Biochemist: This site mixes exposed hydrophobic side chains with acidic ones. How does a binder cover the first without stranding the second away from water? The target is an ankyrin repeat domain-containing protein from Ruegeria.

Target sequence: MSEDETQPRVKPDAPVSAKPPKFSELDVTGPAYYGDVAALDRRIADGIDINRTDEATGLSALHVAVGTNNLALTKTLVEEHGAEFFADRFGRWPSLIAIECEVSDELSDYIVSAEAQFLGLSDQD

The starting 90-residue minibinder: MESKEKLMKNIKEFAEELSSNDKLAALLFELVEGRYEYYRNLSIEELEAEIKKFEKRKEKYKKRGNKYVVVLLKLLIKMLKKFKEEKEKQ

Backbone model:
């Protein structure tokens, strides 16, 4: 209940950092939220699509990794698991989440570059 | 007080002005439009904080030559400033 320690903007109708409901066997966003790499890897090994989204929010594991400021998981999702870039149900691309949340500069630099590359928007550089 | 439709039309036109890539302009417009309700409901103080943050990030990415993010930030800032301006008239 601290008012200043992690002070995200308080009016998200579906904040990226909102705690997901109970862990489900088909859900990859829960493991991503908790940073539970072992659970995430197990579900991928079982054939669960890394791009699977939470139905209510449209968030993927990648959205959640960015929103929880988890650079290591973000890199793993993009570089090792082929996570794709798209908007959640509220129009939030991973880059927008990084811009709107107080994530590290390193994470925001990484995800903005990776998203532009995925979309083919930086091929001139 | 400006209607959502009028503001979003102005934002769309601005995106088209800032980017010769029609696909990029349309994508960035949709991203900003999807955030309308969230930002519209912020207080003046919250809007000021977000604008300051976005202006700082815009200058950072401008120096790096990342046009995608610079255009996105310009669109967000334009919308937030309009919301702030309208709230200040009340």
């Amino acid at each position: 209940m601290s008012e200043d320690e992690t002070q995200p903007r308080v009016k998200p109708d579906a904040p990226v950092s909102a705690k997901p409901p109970k862990f489900s066997e088909l859900d990859v966003t829960g493991p991503a939220y908790y940073g539970d790499v072992a659970a995430l890897d197990r579900r991928i090994a079982d054939g669960i699509d890394i791009n699977r989204t939470d139905e209510a929010t449209g968030l993927s594991a990648l959205h959640v990794a960015v929103g929880t400021n988890n650079l290591a998981l973000t890199k793993t999702l993009v570089e090792e698991h082929g996570a794709e870039f798209f908007a959640d149900r509220f129009g939030r691309w991973p880059s927008l989440i990084a811009i709107e949340c107080e994530v590290s500069d390193e994470l925001s630099d990484y995800i903005v570059s990776a998203e532009a590359q995925f979309l083919g928007l930086s091929d001139q550089d | 007080m400006e209607s959502k439709e009028k503001l979003m039309k102005n934002i769309k036109e601005f995106a088209e002005e800032l980017s010769s890539n029609d696909k990029l302009a349309a994508l960035l417009f949709e991203l900003v439009e999807g955030r309308y309700e969230y930002y519209r409901n912020l207080s003046i103080e919250e809007l000021e904080a977000e604008i300051k943050k976005f202006e700082k990030r815009k200058e950072k990415y401008k120096k790096r030559g990342n046009k995608y993010v610079v255009v996105l930030l310009k669109l967000l800032i334009k919308m937030l400033k309009k919301f702030k301006e309208e709230k200040e008239k009340q």

Structural biologist: All structures and outcomes here are computed, not measured, so real binding may differ. Replaced residues are the binder's, and the partners they touch are the target's.

Biochemist: Good or bad for predicted binding: histidine in place of Leu31, glutamine in place of Glu50 and isoleucine in place of Leu72?

Structural biologist: Leu31, in helix 2, rests on target Trp93 and Leu96. Leu72, in helix 4, grazes Ile99, and Glu50 has no steady partner. The prediction is good, making this mutant the running best. His31 keeps Trp93 and hydrogen-bonds to Glu115, while Ile72 brushes Ser95 and Leu96. A polar ring may suit that mixed patch, though its effect isn't isolated.

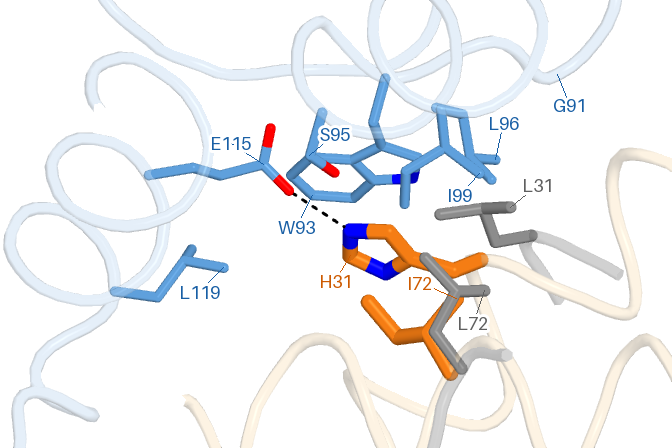
Binder His31 and Ile72 near target Trp93, Leu96 and Glu115, with old side chains gray, new ones orange and target residues blue. In every panel, a dashed line is a polar contact in that particular model; the text counts only contacts that most of the models share.

Biochemist: Is a mutant with serine in place of Gly34, valine in place of Asn66 and methionine in place of Tyr68 predicted to bind more tightly, and so worth synthesizing?

Structural biologist: Gly34 skims target Phe90 and Gly91, and Asn66 skims Val112 and Ser113. Tyr68, in helix 4, hydrogen-bonds to Glu115 and touches Ala116 and Leu119. No, predicted binding is worse. Ser34 bonds to Gly91's backbone and Val66 grazes Val112, but Met68 loses the Glu115 bond, a plausible cost.

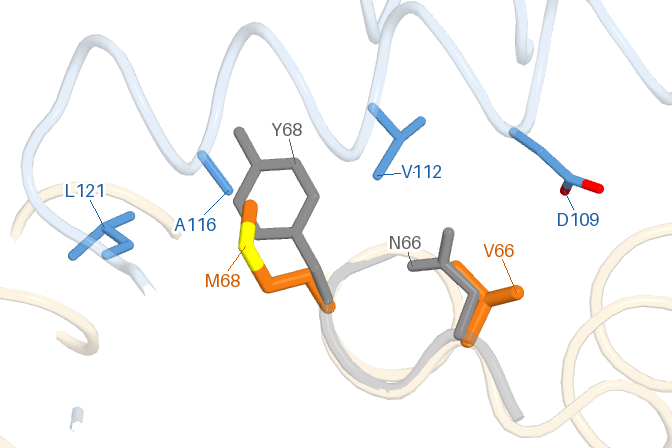
Binder Met68 and Val66 near target Val112, Ala116 and Leu121, with the old binder laid onto the new pose.

Biochemist: Weaker or stronger: lysine in place of Arg57 and glutamine in place of Asn66?

Structural biologist: Arg57, in helix 3, bonds to the backbone of target Ala98, Ile99 and Cys101 and pairs with Glu102. Asn66, in a loop, hardly reaches Val112 and Ser113. Stronger, as modelled, and this becomes the running best. Lys57 keeps the Ile99 and Cys101 bonds. Gln66 lies against Val112 and hydrogen-bonds to Ser113, so its extra length may help.

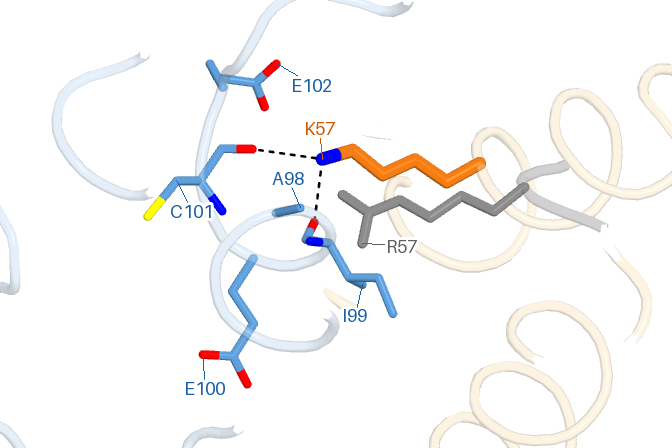
Lysine in place of Arg57, beside target Ile99, Cys101 and Glu102.

Biochemist: Good or bad: phenylalanine in place of both Tyr38 and Lys53, and isoleucine in place of Leu73?

Structural biologist: Tyr38, in helix 2, sits on target Pro12 and Asp13. Lys53, in helix 3, grazes Glu102, and Leu73, in helix 4, meets Ile99. Bad, by the prediction. Phe38 only brushes Lys11, Phe53 meets Glu100 and Glu102, and Ile73 retains Ile99. Looser contact at 38 or a beta-branched residue in helix 4 could be responsible.

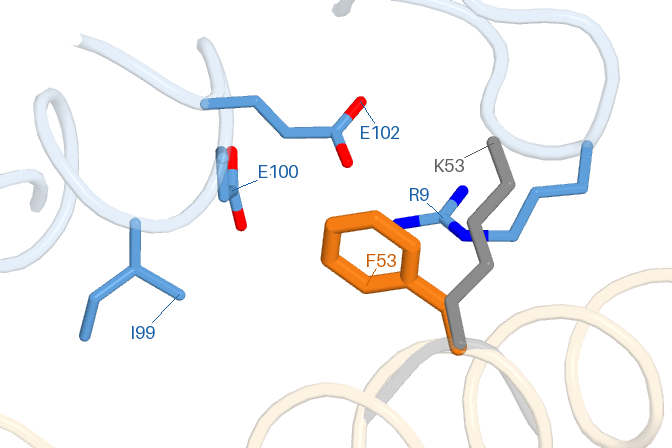
Phenylalanine in place of Lys53, near target Glu100 and Glu102, with the old binder laid onto the new pose.

Biochemist: Is it worth making aspartate in place of Gly34, asparagine in place of Glu37 and phenylalanine in place of Tyr38?

Structural biologist: Along helix 2, Gly34 skims target Phe90 and Gly91, Glu37 has no steady partner, and Tyr38 covers Pro12 and Asp13. No, expect far worse binding. Asp34 presses on Gly91, Asn37 stays free, and Phe38 shifts to Val10 and Lys11. Crowding an unpaired carboxylate against the target's loop may be costly.

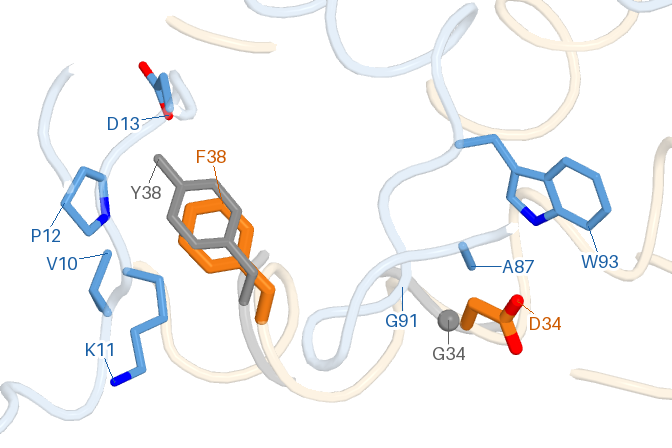
Binder Phe38 and Asp34 near target Val10, Lys11 and Gly91.

Biochemist: Weaker or stronger: tryptophan in place of Tyr38 and valine in place of Gln66?

Structural biologist: Tyr38 touches target Pro12 and Asp13, while Gln66 engages Val112 and Ser113. Predicted binding is weaker. Trp38 lies on Lys11 and Pro12. Val66 keeps Val112, but its side chain cannot hydrogen-bond to Ser113, which may contribute.

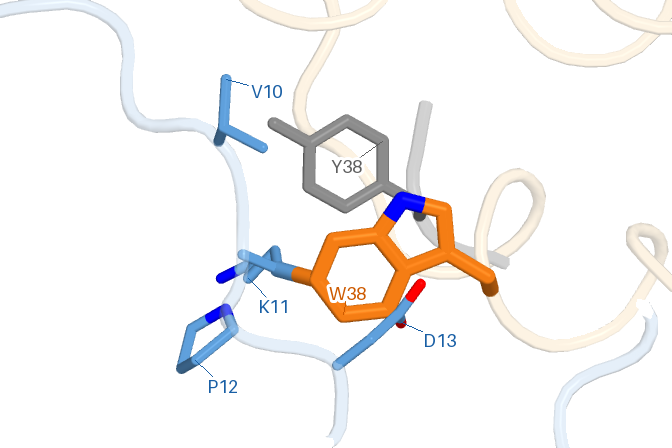
Tryptophan in place of Tyr38, near target Lys11 and Pro12.

Biochemist: Good or bad: isoleucine in place of Leu27, histidine in place of Tyr38 and arginine in place of Tyr39?

Structural biologist: In helix 2, Leu27 contacts target Leu119 and Leu121, Tyr38 covers Pro12 and Asp13, and Tyr39 hydrogen-bonds to Glu100. Very bad, as computed. Yet Ile27 meets Trp93 and Leu119, His38 bonds to Asp13, and Arg39 forms a salt bridge with Glu100. These contacts don't explain the drop.

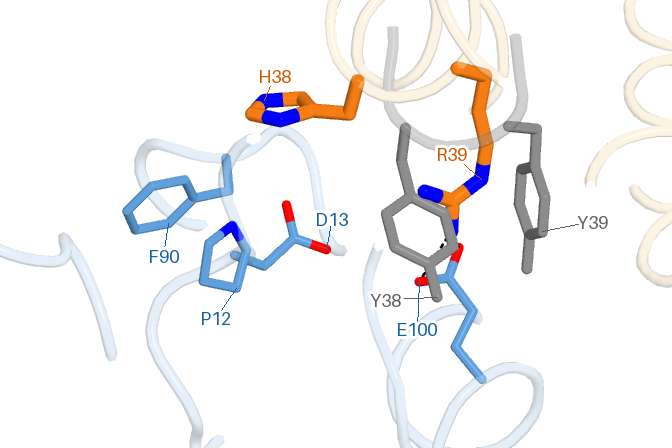
Binder His38 and Arg39 near target Asp13, Phe90 and Glu100.

Biochemist: Would lysine in place of both His31 and Arg40, with leucine in place of Phe54, merit synthesis?

Structural biologist: His31 touches target Trp93 and Leu96 and bonds to Glu115. Arg40 has no steady partner, and Phe54, in helix 3, covers Ile99 and Glu100. No, it is predicted to bind worse. Lys31 pairs with Glu115 but leaves Leu96, and Leu54 scarcely reaches Ile99. The salt bridge may not repay the packing lost with the rings.

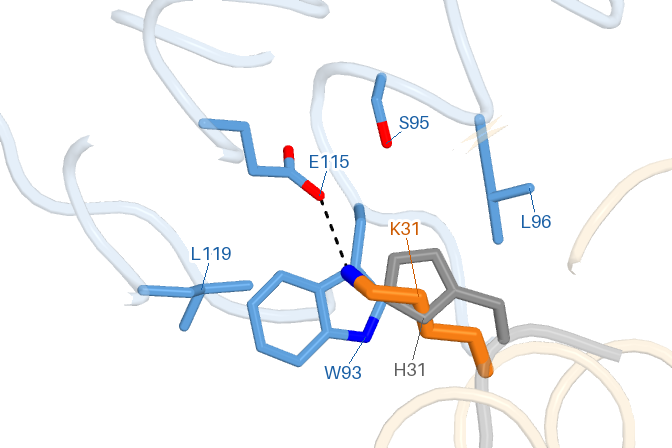
Lysine in place of His31, near target Trp93, Leu96 and Glu115.

Biochemist: Weaker or stronger: lysine in place of Arg35 and asparagine in place of Tyr39?

Structural biologist: Arg35, in helix 2, pairs with target Asp13 and Glu100, bonds to Phe90's backbone, and lies along Gly91, Leu96 and the like-charged Arg92. Tyr39 bonds to Glu100. Far weaker, in the prediction. Lys35 retains only Leu96 and Glu100, and Asn39 loses contact. Charge alone apparently cannot reproduce the network made by arginine's broad guanidinium and tyrosine's hydroxyl.

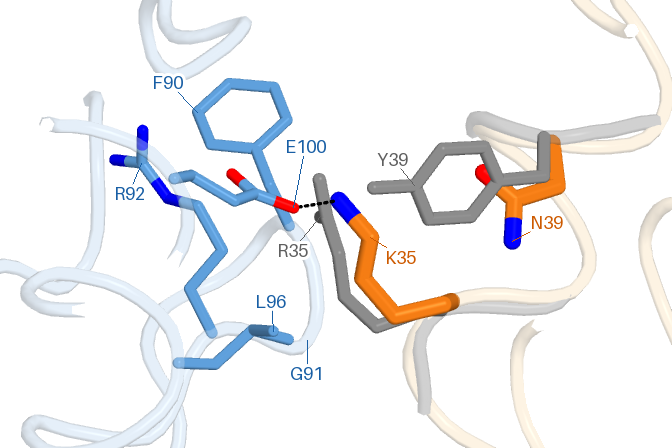
Binder Lys35 and Asn39 near target Phe90, Leu96 and Glu100, with the old binder laid onto the new pose.

Biochemist: Good or bad: glutamine in place of Glu37, leucine in place of Tyr38 and asparagine in place of Leu76?

Structural biologist: Glu37 is free of the target, Tyr38 rests on Pro12 and Asp13, and Leu76, in helix 4, grazes Leu96. The forecast is very bad. Leu38 keeps Pro12, and the other replacements make no steady contact. Binder His31 loses Trp93 and Glu115, and binder Arg35 loses Asp13. A polar residue at 76 might disturb the helical packing that positions them.

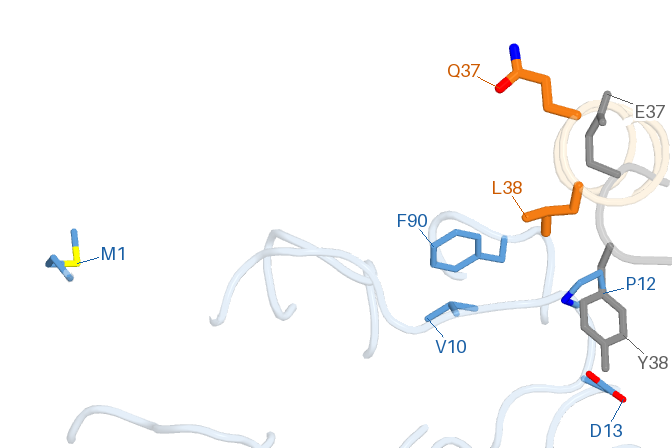
Binder Leu38 and Gln37, with target Pro12, Asp13 and Phe90.

Biochemist: Is glutamine in place of Arg35, with phenylalanine in place of Tyr39, worth synthesizing?

Structural biologist: Both old residues hold target Glu100, and Arg35 also pairs with Asp13. No, modelled binding is far worse. Gln35 bonds to the backbone of Phe90 and Gly91 and touches Leu96, while Phe39 has no steady partner. Neither engages Glu100, which is a likely cause.

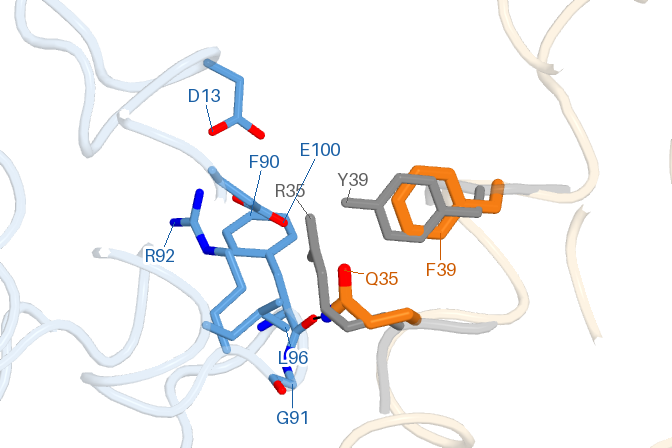
Binder Gln35 and Phe39 near target Phe90, Gly91 and Glu100.

Biochemist: Weaker or stronger: tyrosine in place of both Arg40 and Arg64?

Structural biologist: Arg40 makes no lasting contact, but Arg64, in helix 3, forms salt bridges with target Asp105 and Asp109. Weaker is the prediction. Tyr40 remains free and Tyr64 just brushes Asp109, suggesting that this acidic patch prefers a positive partner.

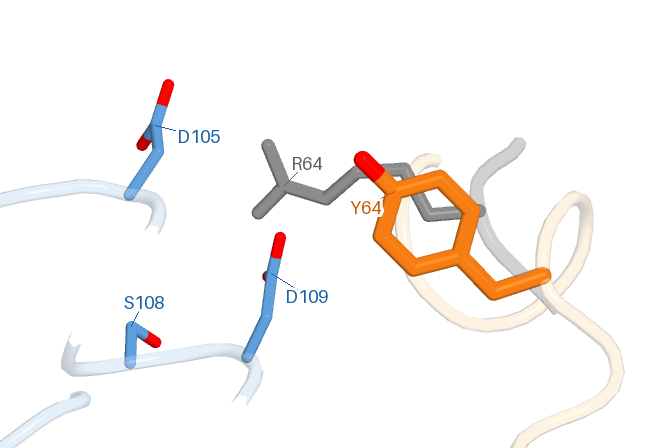
Tyrosine in place of Arg64, near target Asp105 and Asp109.

Biochemist: Good or bad: leucine in place of both Glu30 and Gln66?

Structural biologist: Glu30, in helix 2, leans on target Trp93, and Gln66 engages Val112 and Ser113. Bad, as modelled. Leu30 hardly reaches Trp93, and Leu66 moves against Asp109. Trading a hydrogen bond for hydrocarbon beside a carboxylate is probably unfavorable.

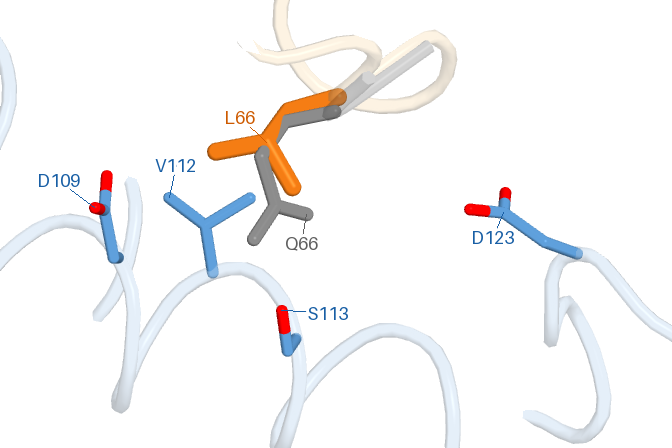
Leucine in place of Gln66, near target Asp109, Val112 and Ser113.

Biochemist: Should I synthesize the mutant with glycine in place of both Arg35 and Glu37, and glutamine in place of Lys60?

Structural biologist: Arg35 links target Asp13, Phe90 and Glu100, Glu37 is free, and Lys60, in helix 3, pairs with Asp105. No, expect much weaker binding. Gly35 merely skims Phe90 and Gly91, and Gly37 and Gln60 have no steady partners. The lost salt bridges probably matter, and the glycines may also loosen helix 2.

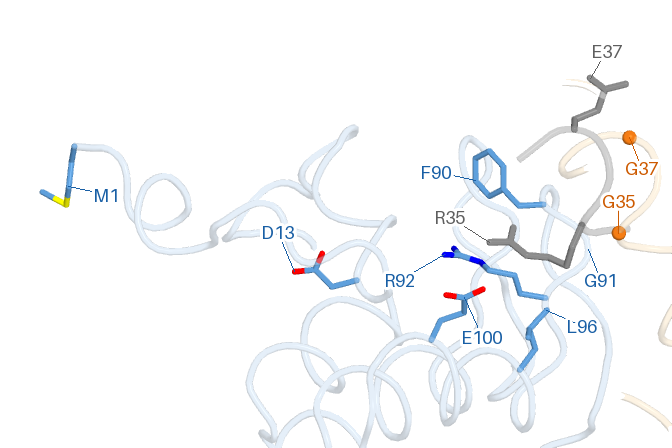
Glycine in place of Arg35 and Glu37, with target Asp13, Phe90 and Glu100.

Biochemist: Weaker or stronger: phenylalanine in place of both Tyr38 and Lys53, and alanine in place of Val69?

Structural biologist: Tyr38 covers target Pro12 and Asp13, Lys53 grazes Glu102, and Val69, in helix 4, touches Ile99 and Val112. Stronger, by the prediction, giving a new running best. Phe38 spans Val10, Pro12 and Asp13, Phe53 meets Glu100, and Ala69 keeps Val112. The same phenylalanines fare worse alongside isoleucine in place of Leu73, so the difference lies at 69, 73 or both. Perhaps alanine lets the helices settle closer.

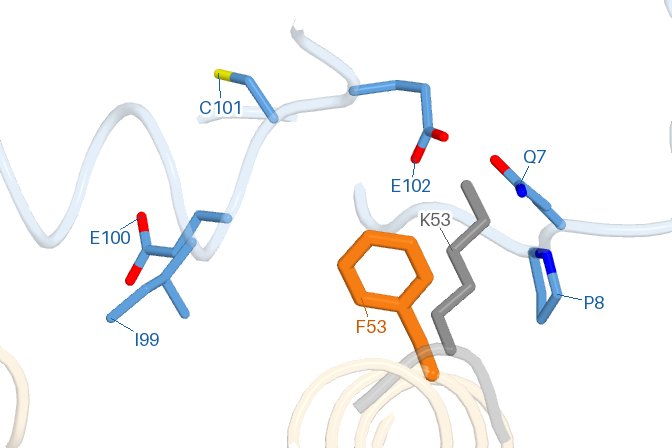
Phenylalanine in place of Lys53, near target Gln7, Pro8 and Glu100.

Biochemist: Good or bad: glutamine in place of Glu30, histidine in place of Phe54 and serine in place of Ala69?

Structural biologist: Glu30 now grazes target Trp93, Phe54 covers Ile99 and Glu100, and Ala69 touches Val112. Very bad, as computed. Gln30 still grazes Trp93, His54 hydrogen-bonds to Glu100 but leaves Ile99, and Ser69 meets Ile99. Polar groups probably make poor cover for that hydrophobic side chain.

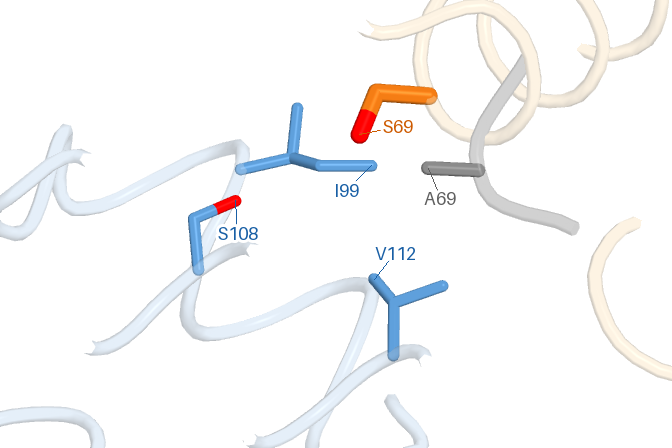
Serine in place of Ala69, near target Ile99, Ser108 and Val112.

Biochemist: Is lysine in place of Arg35, with arginine in place of Tyr68, worth making?

Structural biologist: Arg35 bonds to target Phe90's backbone and pairs with Glu100. Tyr68 bonds to Glu115 amid Val112, Ala116 and Leu121. No, predicted binding is far worse. Lys35 keeps Leu96 and Glu100 but releases the Phe90 loop. Arg68 touches Ala116 and bonds to Ser122's backbone, leaving Glu115. Either loss could contribute.

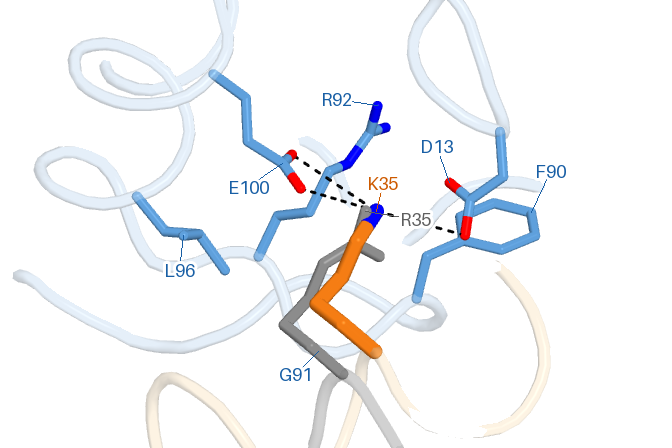
Lysine in place of Arg35, near target Phe90, Leu96 and Glu100.

Biochemist: Weaker or stronger: valine in place of Ile11, glutamate in place of Leu24 and phenylalanine in place of Tyr61?

Structural biologist: Ile11, in helix 1, has no steady partner, and Leu24, in helix 2, touches target Leu121. Tyr61, in helix 3, covers Ile99 and Val112 and hydrogen-bonds to Ser108. Stronger, as modelled, so this becomes the running best. Val11 stays free, Glu24 keeps Leu121, and Phe61 keeps the packing without the hydrogen bond. Binder Tyr68 gains a backbone bond to Asp123, but the contacts offer no clear explanation.

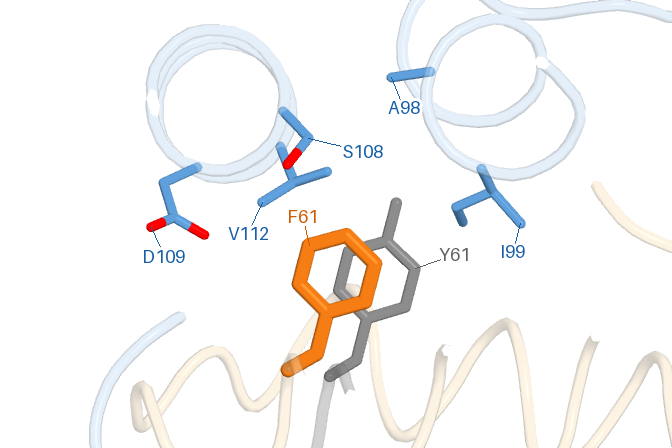
Phenylalanine in place of Tyr61, near target Ile99, Ser108 and Val112.

Biochemist: Which design is best overall?

Structural biologist: That one, which carries Val11, Glu24, His31, Phe38, Gln50, Phe53, Lys57, Phe61, Gln66, Ala69 and Ile72. It is predicted to be far better than the start, with a confidently modelled interface.

Its sequence: MESKEKLMKNVKEFAEELSSNDKEAALLFEHVEGRYEFYRNLSIEELEAQIKFFEKKKEKFKKRGQKYAVVILKLLIKMLKKFKEEKEKQ

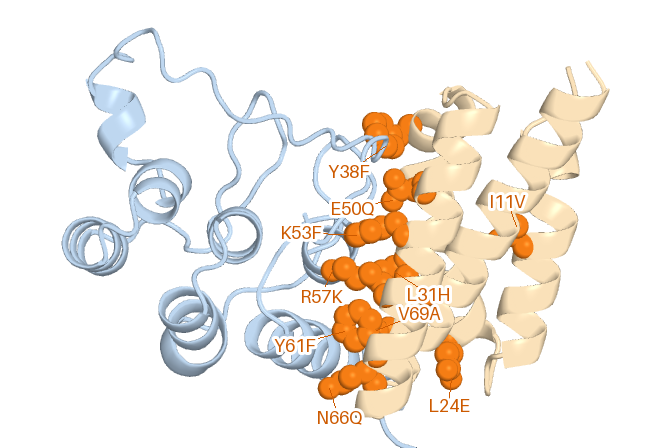
The final complex, with the target pale blue, the binder pale orange and side chains that differ from the start as orange spheres.

Biochemist: So what does this target want from a binder?

Structural biologist: The predictions favor hydrophobic cover for target Ile99 and Val112, supplied by binder Phe54, Phe61, Ile72, Leu73 and a small Ala69, with aromatic rings at 38 and 53 farther out. The target's acids want partners: binder Arg35 and Tyr39 for Glu100, His31 and Tyr68 for Glu115, and Lys60 and Arg64 for the Asp105 and Asp109 patch. Binder Arg35 and Lys57 also donate hydrogen bonds to the target's backbone, and Gln66 reaches Ser113.

Because the replacements come in groups, individual roles remain inferences. Still, the predictions argue most against replacing Arg35 or Tyr39. They also disfavor losing Tyr68 or Arg64, putting aspartate at 34 or a hydrophobic side chain at 66, and making 54, 69 or 76 polar.